The target is a LysM domain-containing protein from Halobacteroidaceae, and the sequence used here may be just one domain of it.

Target sequence: MANKILIILEQKQLHFYNNGQLDRSFSVAVGKQNTPTPTGNFSIINKIKNPYNPTLGTRWLQFTSRMHGIHGTNQPHLIGQAVSKGCVRMYNRDVEYIFPQVSIGTTVQIKTTTAQENVEYFIYTVQVNDSLYHLARKFETTIANIIKINNLENKNLIYPGQQLKIPL

The site is a patch of strands and loops with a little helix, and it faces a helical minibinder of 71 residues.

Starting binder: MTAEEAKKLIMKLAGRYSARKVAKIMKKKVGGKLSAKDKAELTEYLEDIKENTDFPAKELAEVLLKEFLGQ

Here is the predicted structure of the unmutated complex.
Amino acid sequence: MANKILIILEQKQLHFYNNGQLDRSFSVAVGKQNTPTPTGNFSIINKIKNPYNPTLGTRWLQFTSRMHGIHGTNQPHLIGQAVSKGCVRMYNRDVEYIFPQVSIGTTVQIKTTTAQENVEYFIYTVQVNDSLYHLARKFETTIANIIKINNLENKNLIYPGQQLKIPL
Amino acid sequence: MTAEEAKKLIMKLAGRYSARKVAKIMKKKVGGKLSAKDKAELTEYLEDIKENTDFPAKELAEVLLKEFLGQ
Repeated sequence: MANKILIILEQKQLHFYNNGQLDRSFSVAVGKQNTPTPTGNFSIINKIKNPYNPTLGTRWLQFTSRMHGIHGTNQPHLIGQAVSKGCVRMYNRDVEYIFPQVSIGTTVQIKTTTAQENVEYFIYTVQVNDSLYHLARKFETTIANIIKINNLENKNLIYPGQQLKIPL
Repeated sequence: MTAEEAKKLIMKLAGRYSARKVAKIMKKKVGGKLSAKDKAELTEYLEDIKENTDFPAKELAEVLLKEFLGQ
């Protein structure tokens, strides 16, 4: 199997697959809402080690003819944020890890989300004395899965009468 | 030389050299060899990069528009 890069924009993560198996996942910066990182299926079309401009950090991996790329950074504090005009930024150490394992033609798949589009669920109405722990055990899932499918911002709070999506 | 061939050359040089050096190479290899139609197409391509990307691709587009295409 070939190597593959999967980027999930909502997660702000890049998942690197080595011979079809998930090797590592990395935090990334992505495009702003009004200048988003393009979604779809791309291929690496150019690679540069130690590019001329320091804002690219230590590596450049281009995936569009419009100069979008996966690259390092001289502003590592922005990793994990939606701040670019479409490029995907990595810590220099992280892009240096994947760079030798990526060739011209390597697949770059970019999606907004992944898990929620493929997850079927039912609606459960929270009862008095329910907790996420109890519900995860009752419905044979995990607290993390319930939090994720419901986008719970305060991950430990549920209230009686609240409607929760429970993954099947 | 077509606009498509000029775009490929720009992509080959981008990131390897400063924006000004890329413009100098483009002037030397391409200068005067683009039809009005191809020059307009390349201008539109570079304007898109200028407006819709960050430094350093934005800087490259700005320099090429000014110093290679005379815009």

At the start, a loop after the binder's first helix lies against target I48 and Y52. Helix 3 meets target S65 and R66, while the next loop and the beginning of helix 4 cover target N53, T55, L56, M67 and K85. All structures here are predicted, and every verdict on binding is computed from them rather than measured. Each trial modifies the baseline, meaning the best design so far.

## Trial 1: G15->D + D48->Q

Binder G15 makes a backbone-to-backbone hydrogen bond with target Y52, and binder D48, in helix 3, forms a salt bridge with target R66. Replacing both gives a large predicted loss, and the binder can no longer be placed reliably. Aspartate may crowd the glycine's position, and glutamine lacks the charge for a salt bridge, but the two effects cannot be separated.

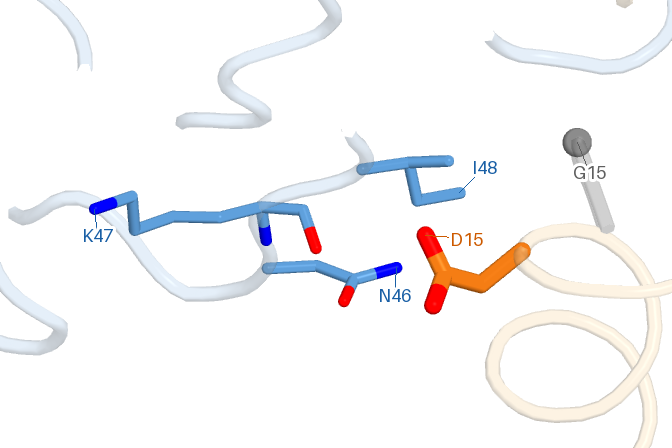
G15->D is laid onto the earlier design's pose near target N46, K47 and I48, with the old side chain gray, the new one orange and target residues blue. Only one of the repeated predictions is pictured each time, with dashes for its possible hydrogen bonds; only those that persist from model to model count as bonds in the text.

## Trial 2: T53->G + P56->I

Binder loop residue T53 only grazes target R66 and K85, while binder P56, in helix 4, rests on target N53 and L56. The predicted effect is neutral, so the baseline stays. Isoleucine keeps proline's partners, and glycine brushes target K85. New contacts from binder D54 to target C87 and binder L60 to target M67 may offset the one lost between binder F55 and target N53.

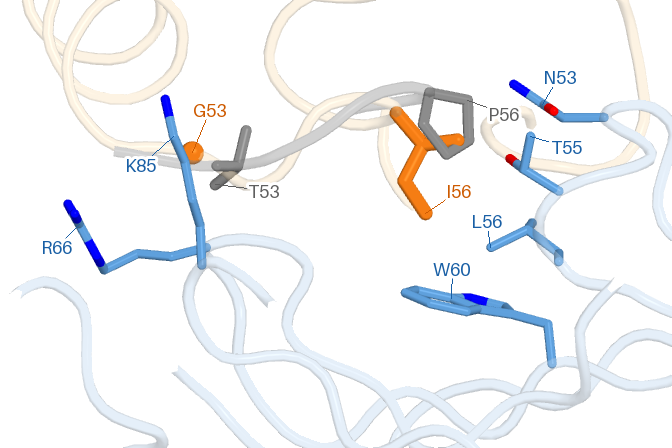
P56->I and T53->G appear with target N53, L56, R66 and K85.

## Trial 3: K12->R

Binder K12 sits in helix 1 without a stable target partner. Predicted binding is essentially unchanged, and the substitution is not kept. Arginine finds no partner either, so it probably just preserves a positive charge outside the interface.

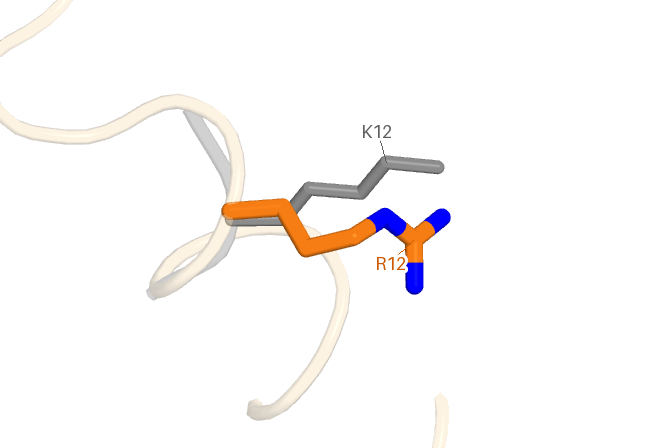
K12->R is shown with no target residue near enough to draw.

## Trial 4: V30->A + T53->Q + E62->K

Binder V30 in helix 2 and E62 in helix 4 make no lasting target contact, and T53 only skims target R66 and K85. The variant is superior by the score and becomes the baseline, with all three substitutions.

Binder Q53 now hydrogen-bonds to target H68 and the backbone of target R66. Glutamine reaches farther than threonine, and its amide can both donate and accept hydrogen bonds. It is a plausible source of the gain, since the other new residues stay out of contact, although this trial does not isolate it.

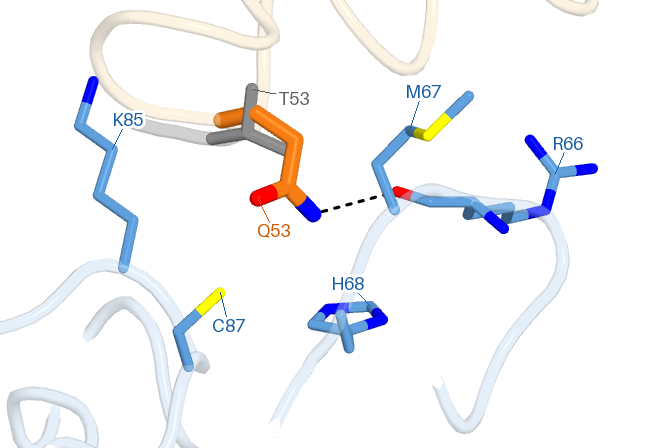
T53->Q is drawn among target R66, M67, H68 and K85.

## Trial 5: S18->M + D48->P + E51->K

Binder loop residue S18 lies against target Y52. In helix 3, D48 pairs with target R66 and E51 lightly touches target K85. By the model, the variant is far less likely to bind, and no dependable arrangement emerges. Proline removes the salt-bridging charge and may distort the helix, though the other substitutions could contribute.

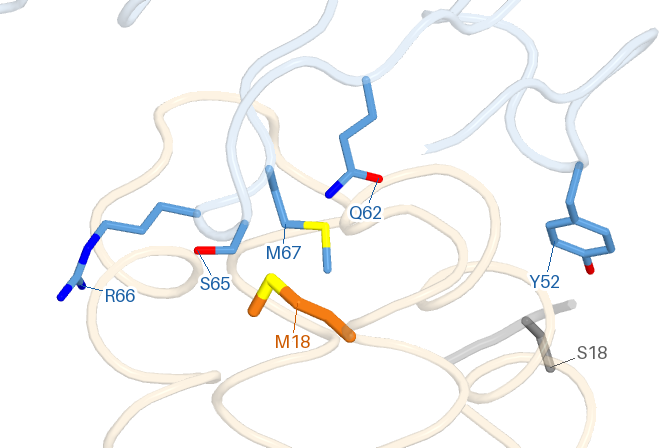
S18->M is laid onto the earlier design's pose, with target Y52, S65, R66 and M67.

## Trial 6: Y45->W

Binder Y45, in helix 3, hydrogen-bonds to the backbone of target S65. Tryptophan brings a predicted gain and joins the baseline. The bond to that backbone survives, as an indole NH can donate much like a tyrosine hydroxyl. Target M67 gains packing from binder I49 and loses it from binder A14, suggesting that the larger ring subtly reseats helix 3.

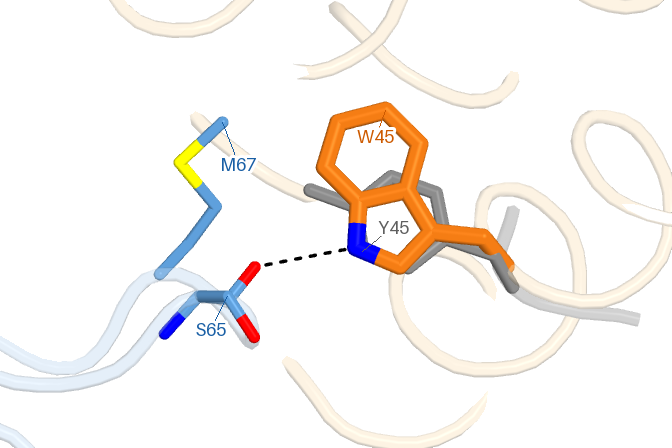
Y45->W is shown beside target S65 and M67.

## Trial 7: K12->R

On the updated baseline, binder K12 still has no regular contact with the target. The score hardly moves, and lysine stays. Arginine now just reaches target N46, apparently too lightly to matter.

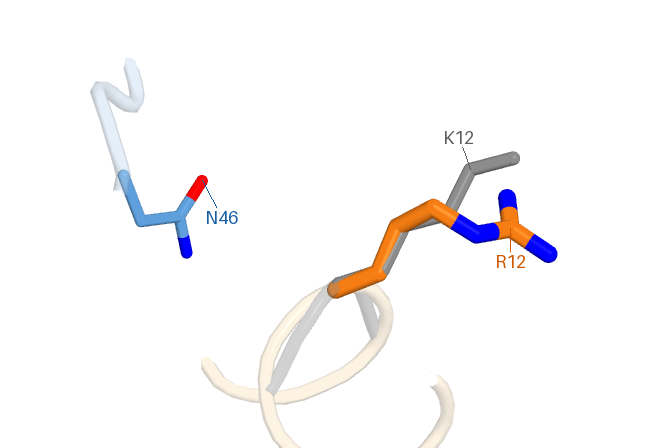
K12->R appears near target N46.

## Trial 8: G15->I + D48->Y + I49->F

Binder G15 bonds to the backbone of target Y52, binder D48 pairs with target R66, and its helix neighbour I49 leans on target R66 and M67. Predicted binding is much weaker, with no trustworthy placement from which to read contacts. All three replacements are bulkier, so crowding may compound the loss of the charge pair.

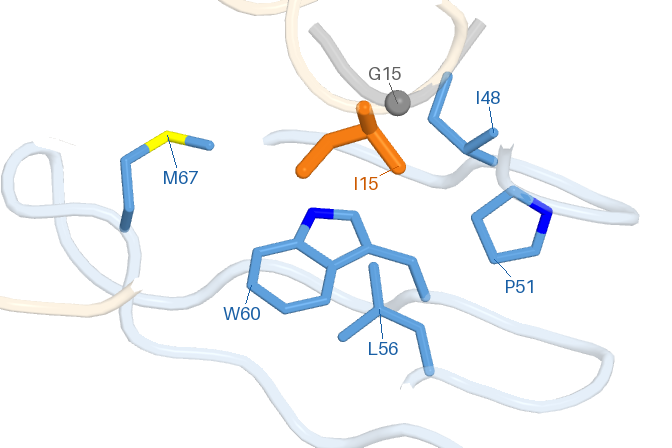
G15->I is drawn with target I48, P51, L56, W60 and M67.

## Trial 9: P56->M

Binder P56 sits at the start of helix 4, against target N53 and L56. Methionine is inferior by the score, even though it keeps those partners and also reaches target W60 and M67. Binder F55 loses its contact with target N53, but that also happens in the neutral trial 2, so the contacts do not explain the result. Perhaps this position suits compact, constrained side chains such as proline and isoleucine better than a long, flexible one.

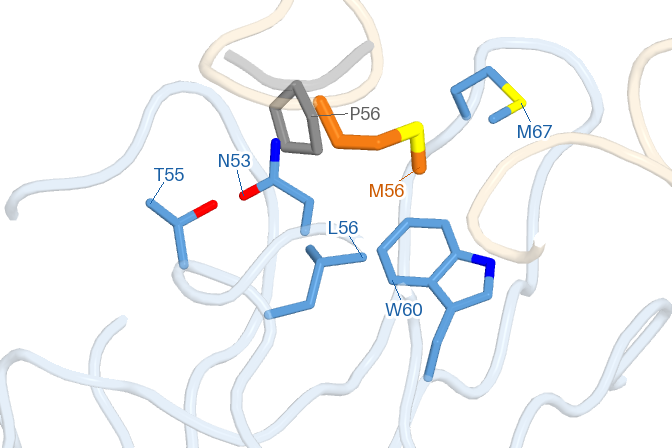
P56->M is shown among target N53, L56, W60 and M67.

## Trial 10: M11->Q + E47->F + Q53->G

Binder M11, in helix 1, touches target S65 and bonds through its backbone to target N46. Binder E47 in helix 3 has no settled partner, while Q53 bonds to target R66 and H68. The predicted effect is strongly negative.

Binder Q11 keeps the backbone bond and trades the packing for a hydrogen bond to target Q62. Binder G53 loses glutamine's bonds, and F55 leaves target N53 and T55. The contacts gained with target C87 and M67 in trial 2 return, but a loosened binder loop may outweigh them. The blame cannot be assigned to one substitution.

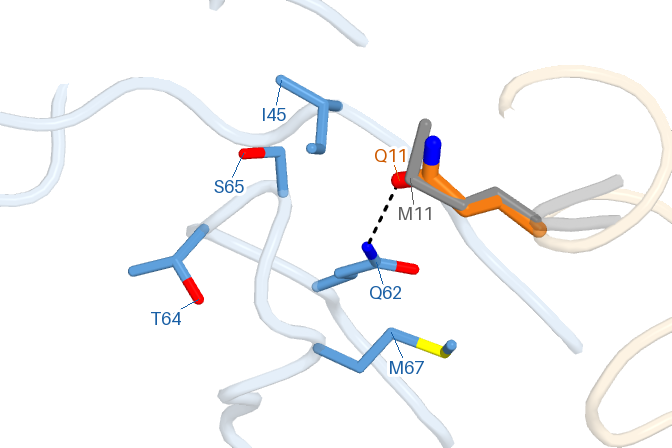
M11->Q appears with target I45, Q62, S65 and M67.

## Trial 11: Y17->H + D48->P + F55->M

In the binder's loops, Y17 brushes target Y52 and F55 covers target N53 and T55. Binder D48 supplies the salt bridge to target R66. A large predicted loss follows, and the binder's position becomes uncertain. As in trial 5, proline within helix 3 is a suspect, here alongside the removal of an aromatic packing surface.

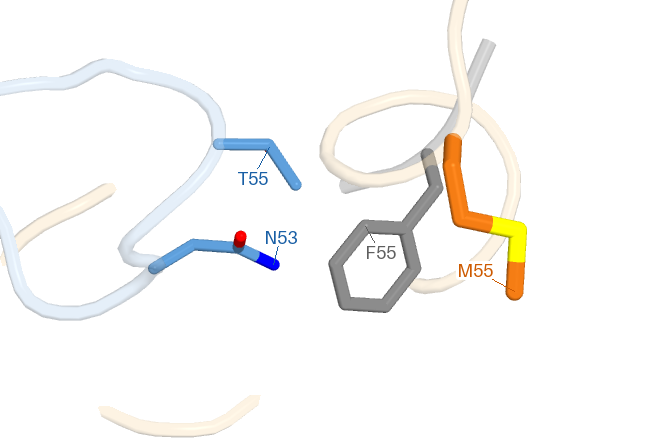
F55->M is shown next to target N53 and T55.

## Trial 12: R16->M + Y17->W + D48->W

Binder loop residue R16 lies along target I48 and bonds to the backbone of target K47. Binder Y17 grazes target Y52, and D48 pairs with target R66. The variant is far inferior by the score. Binder M16 and W17 only skim target Y52, while W48 rests against target R66 and H68. That packing seems a poor exchange for the lost polar interactions.

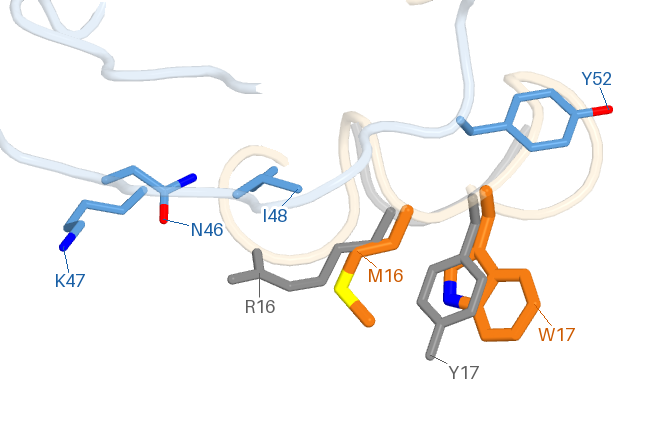
R16->M and Y17->W are drawn with target N46, K47, I48 and Y52.

## Trial 13: K8->E + K58->S

Binder K8 in helix 1 has no consistent target contact, and binder K58 in helix 4 lies near target K85, another positive charge. This variant is more likely to bind, by the model, and both substitutions enter the baseline.

Neither new residue holds on to the target, but binder Q53 gains packing against target H68, and binder D54 against target S84. Relief of charge repulsion may let this loop settle closer. Both substitutions make the binder less positive, so either could contribute.

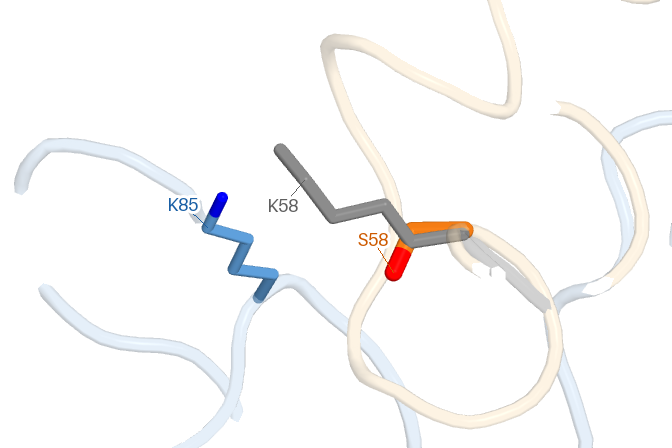
K58->S is shown near target K85.

## Trial 14: Q53->N

Binder Q53 bonds to the backbone of target R66, and both bonds to and lies against target H68. With asparagine, predicted binding is about level, so glutamine remains. The shorter amide gives up target H68 and bonds to the backbones of target R66 and M67, which suggests that either amide can find useful partners here.

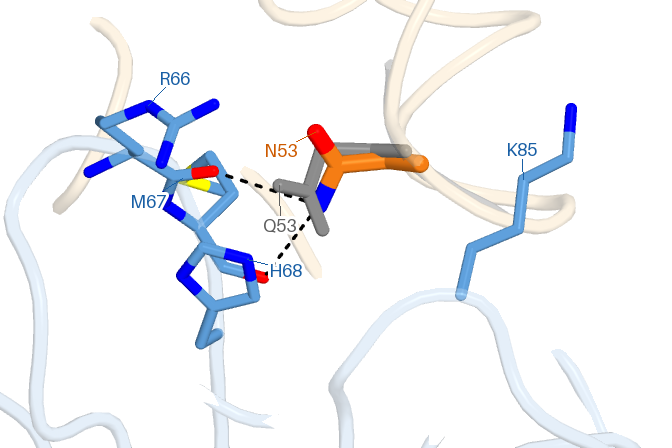
Q53->N appears among target R66, M67, H68 and K85.

## Trial 15: D54->Y

Binder loop residue D54 nestles against target S84 and K85, bonds to the latter's backbone and forms a salt bridge with target R89. This single substitution makes predicted binding much weaker. Tyrosine keeps the packing and hydrogen-bonds to target K32, but loses the backbone bond and the salt bridge. A small, negative side chain appears to suit this positively charged spot far better than a large, neutral ring.

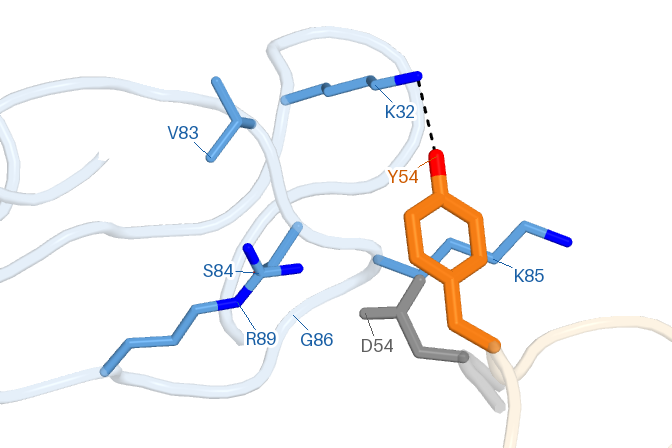
D54->Y is drawn with target K32, S84, K85 and R89.

## Trial 16: G15->K + D48->S + E51->H

Binder G15 bonds to the backbone of target Y52, while in helix 3 D48 pairs with target R66 and E51 just reaches target K85. The predicted effect is sharply negative, leaving no reliable picture of the complex. As in trials 1 and 8, the glycine and the aspartate disappear together, so either loss may be responsible.

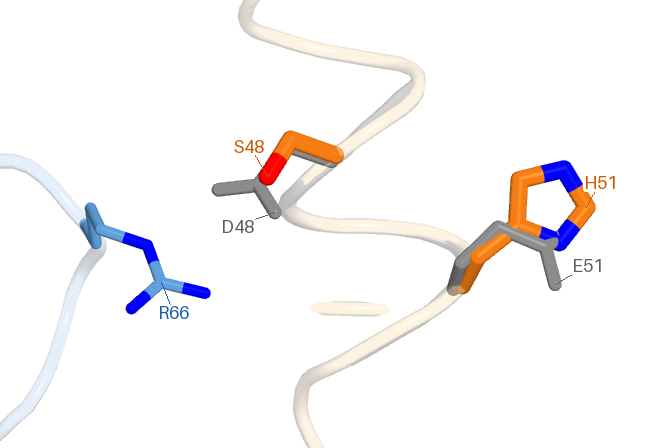
D48->S and E51->H are laid onto the earlier design's pose beside target R66.

## Trial 17: D48->L + D54->Y

These binder aspartates form salt bridges with target R66 and R89, respectively. The model rates the variant much less likely to bind. Binder L48 finds no stable partner, Y54 bonds to target H71 and touches target K85 and C87, and binder Q53 loses its bond to target R66. Since D54->Y alone causes a large predicted loss, leucine's share is unclear.

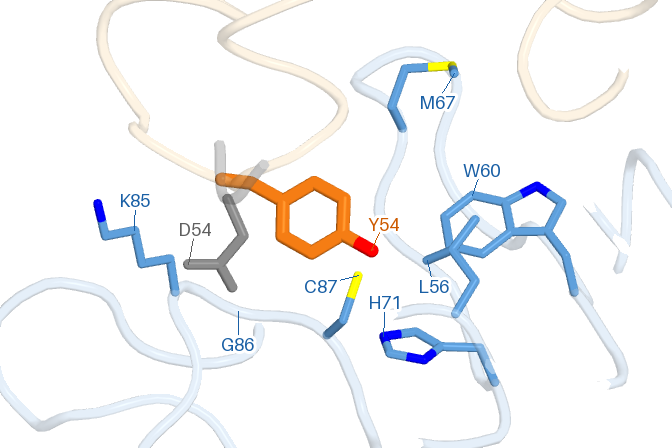
D54->Y is shown with target H71, K85, G86 and C87.

## Trial 18: E59->D

Binder E59, in helix 4, makes no sustained target contact. There is no clear predicted gain or loss, and the baseline stands. Aspartate keeps the charge and likewise stays out of contact, so the interface probably changes little.

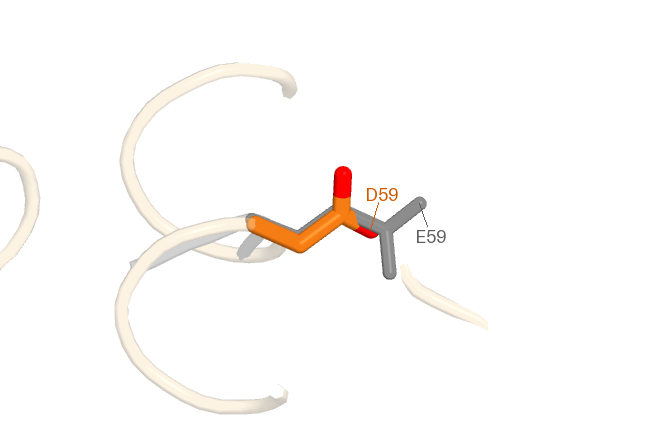
E59->D is shown without target residues, as none lies close enough.

## Trial 19: A14->F

Binder loop residue A14 makes only glancing contact with target I48 and M67. The variant is about equal by the score and is not carried forward. Phenylalanine reaches target L56, W60 and M67, and binder Q53 also meets target M67, but binder I49 leaves target R66. The extra hydrophobic contact may be cancelled by the adjustments needed to fit the ring.

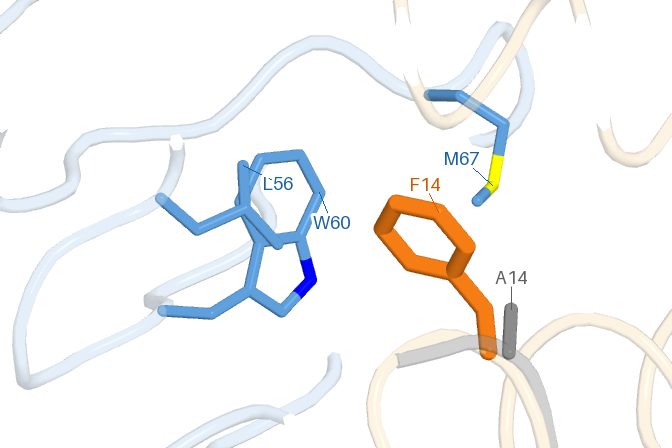
A14->F appears against target L56, W60 and M67.

## The final design and what the target wants

The best design is the baseline set in trial 13. It carries K8->E + V30->A + Y45->W + T53->Q + K58->S + E62->K, is far superior to the start by the score, and has a confidently predicted interface.

Final binder: MTAEEAKELIMKLAGRYSARKVAKIMKKKAGGKLSAKDKAELTEWLEDIKENQDFPASELAKVLLKEFLGQ

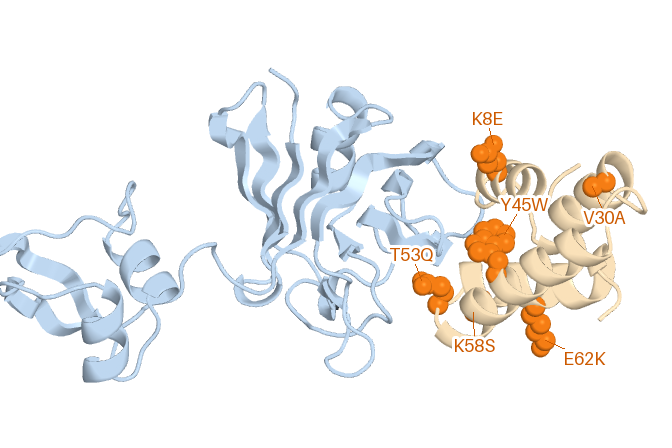
The whole final complex is shown with the target pale blue, the binder pale orange and side chains that differ from the start as orange spheres.

The predictions favor a binder that answers the site's positive charges with acidic side chains. The clearest case is binder D54 opposite target R89. Binder D48 opposite target R66 also looks important, since every variant lacking it shows a large predicted loss, although it is never changed alone. An amide at binder position 53, glutamine or asparagine, supplies hydrogen bonds to the target stretch from R66 to H68.

Around these polar contacts, the predictions favor tryptophan over tyrosine at binder position 45, beside target S65, and proline or isoleucine at position 56. Binder I49 and A57 cover target M67, and binder F55 covers target N53 and T55. Binder M11, G15, R16 and S18 hold the target stretch from N46 to Y52, largely through hydrogen bonds involving backbone, though none is tested singly.

The predictions argue against tyrosine at binder position 54 and methionine at 56. More tentatively, they disfavor proline within helix 3, a larger residue in place of binder G15, and a positive charge near target K85. Extra hydrophobic contact with target W60 brings no predicted gain in these trials, so matched charges and well-placed hydrogen bonds look like the first things to preserve.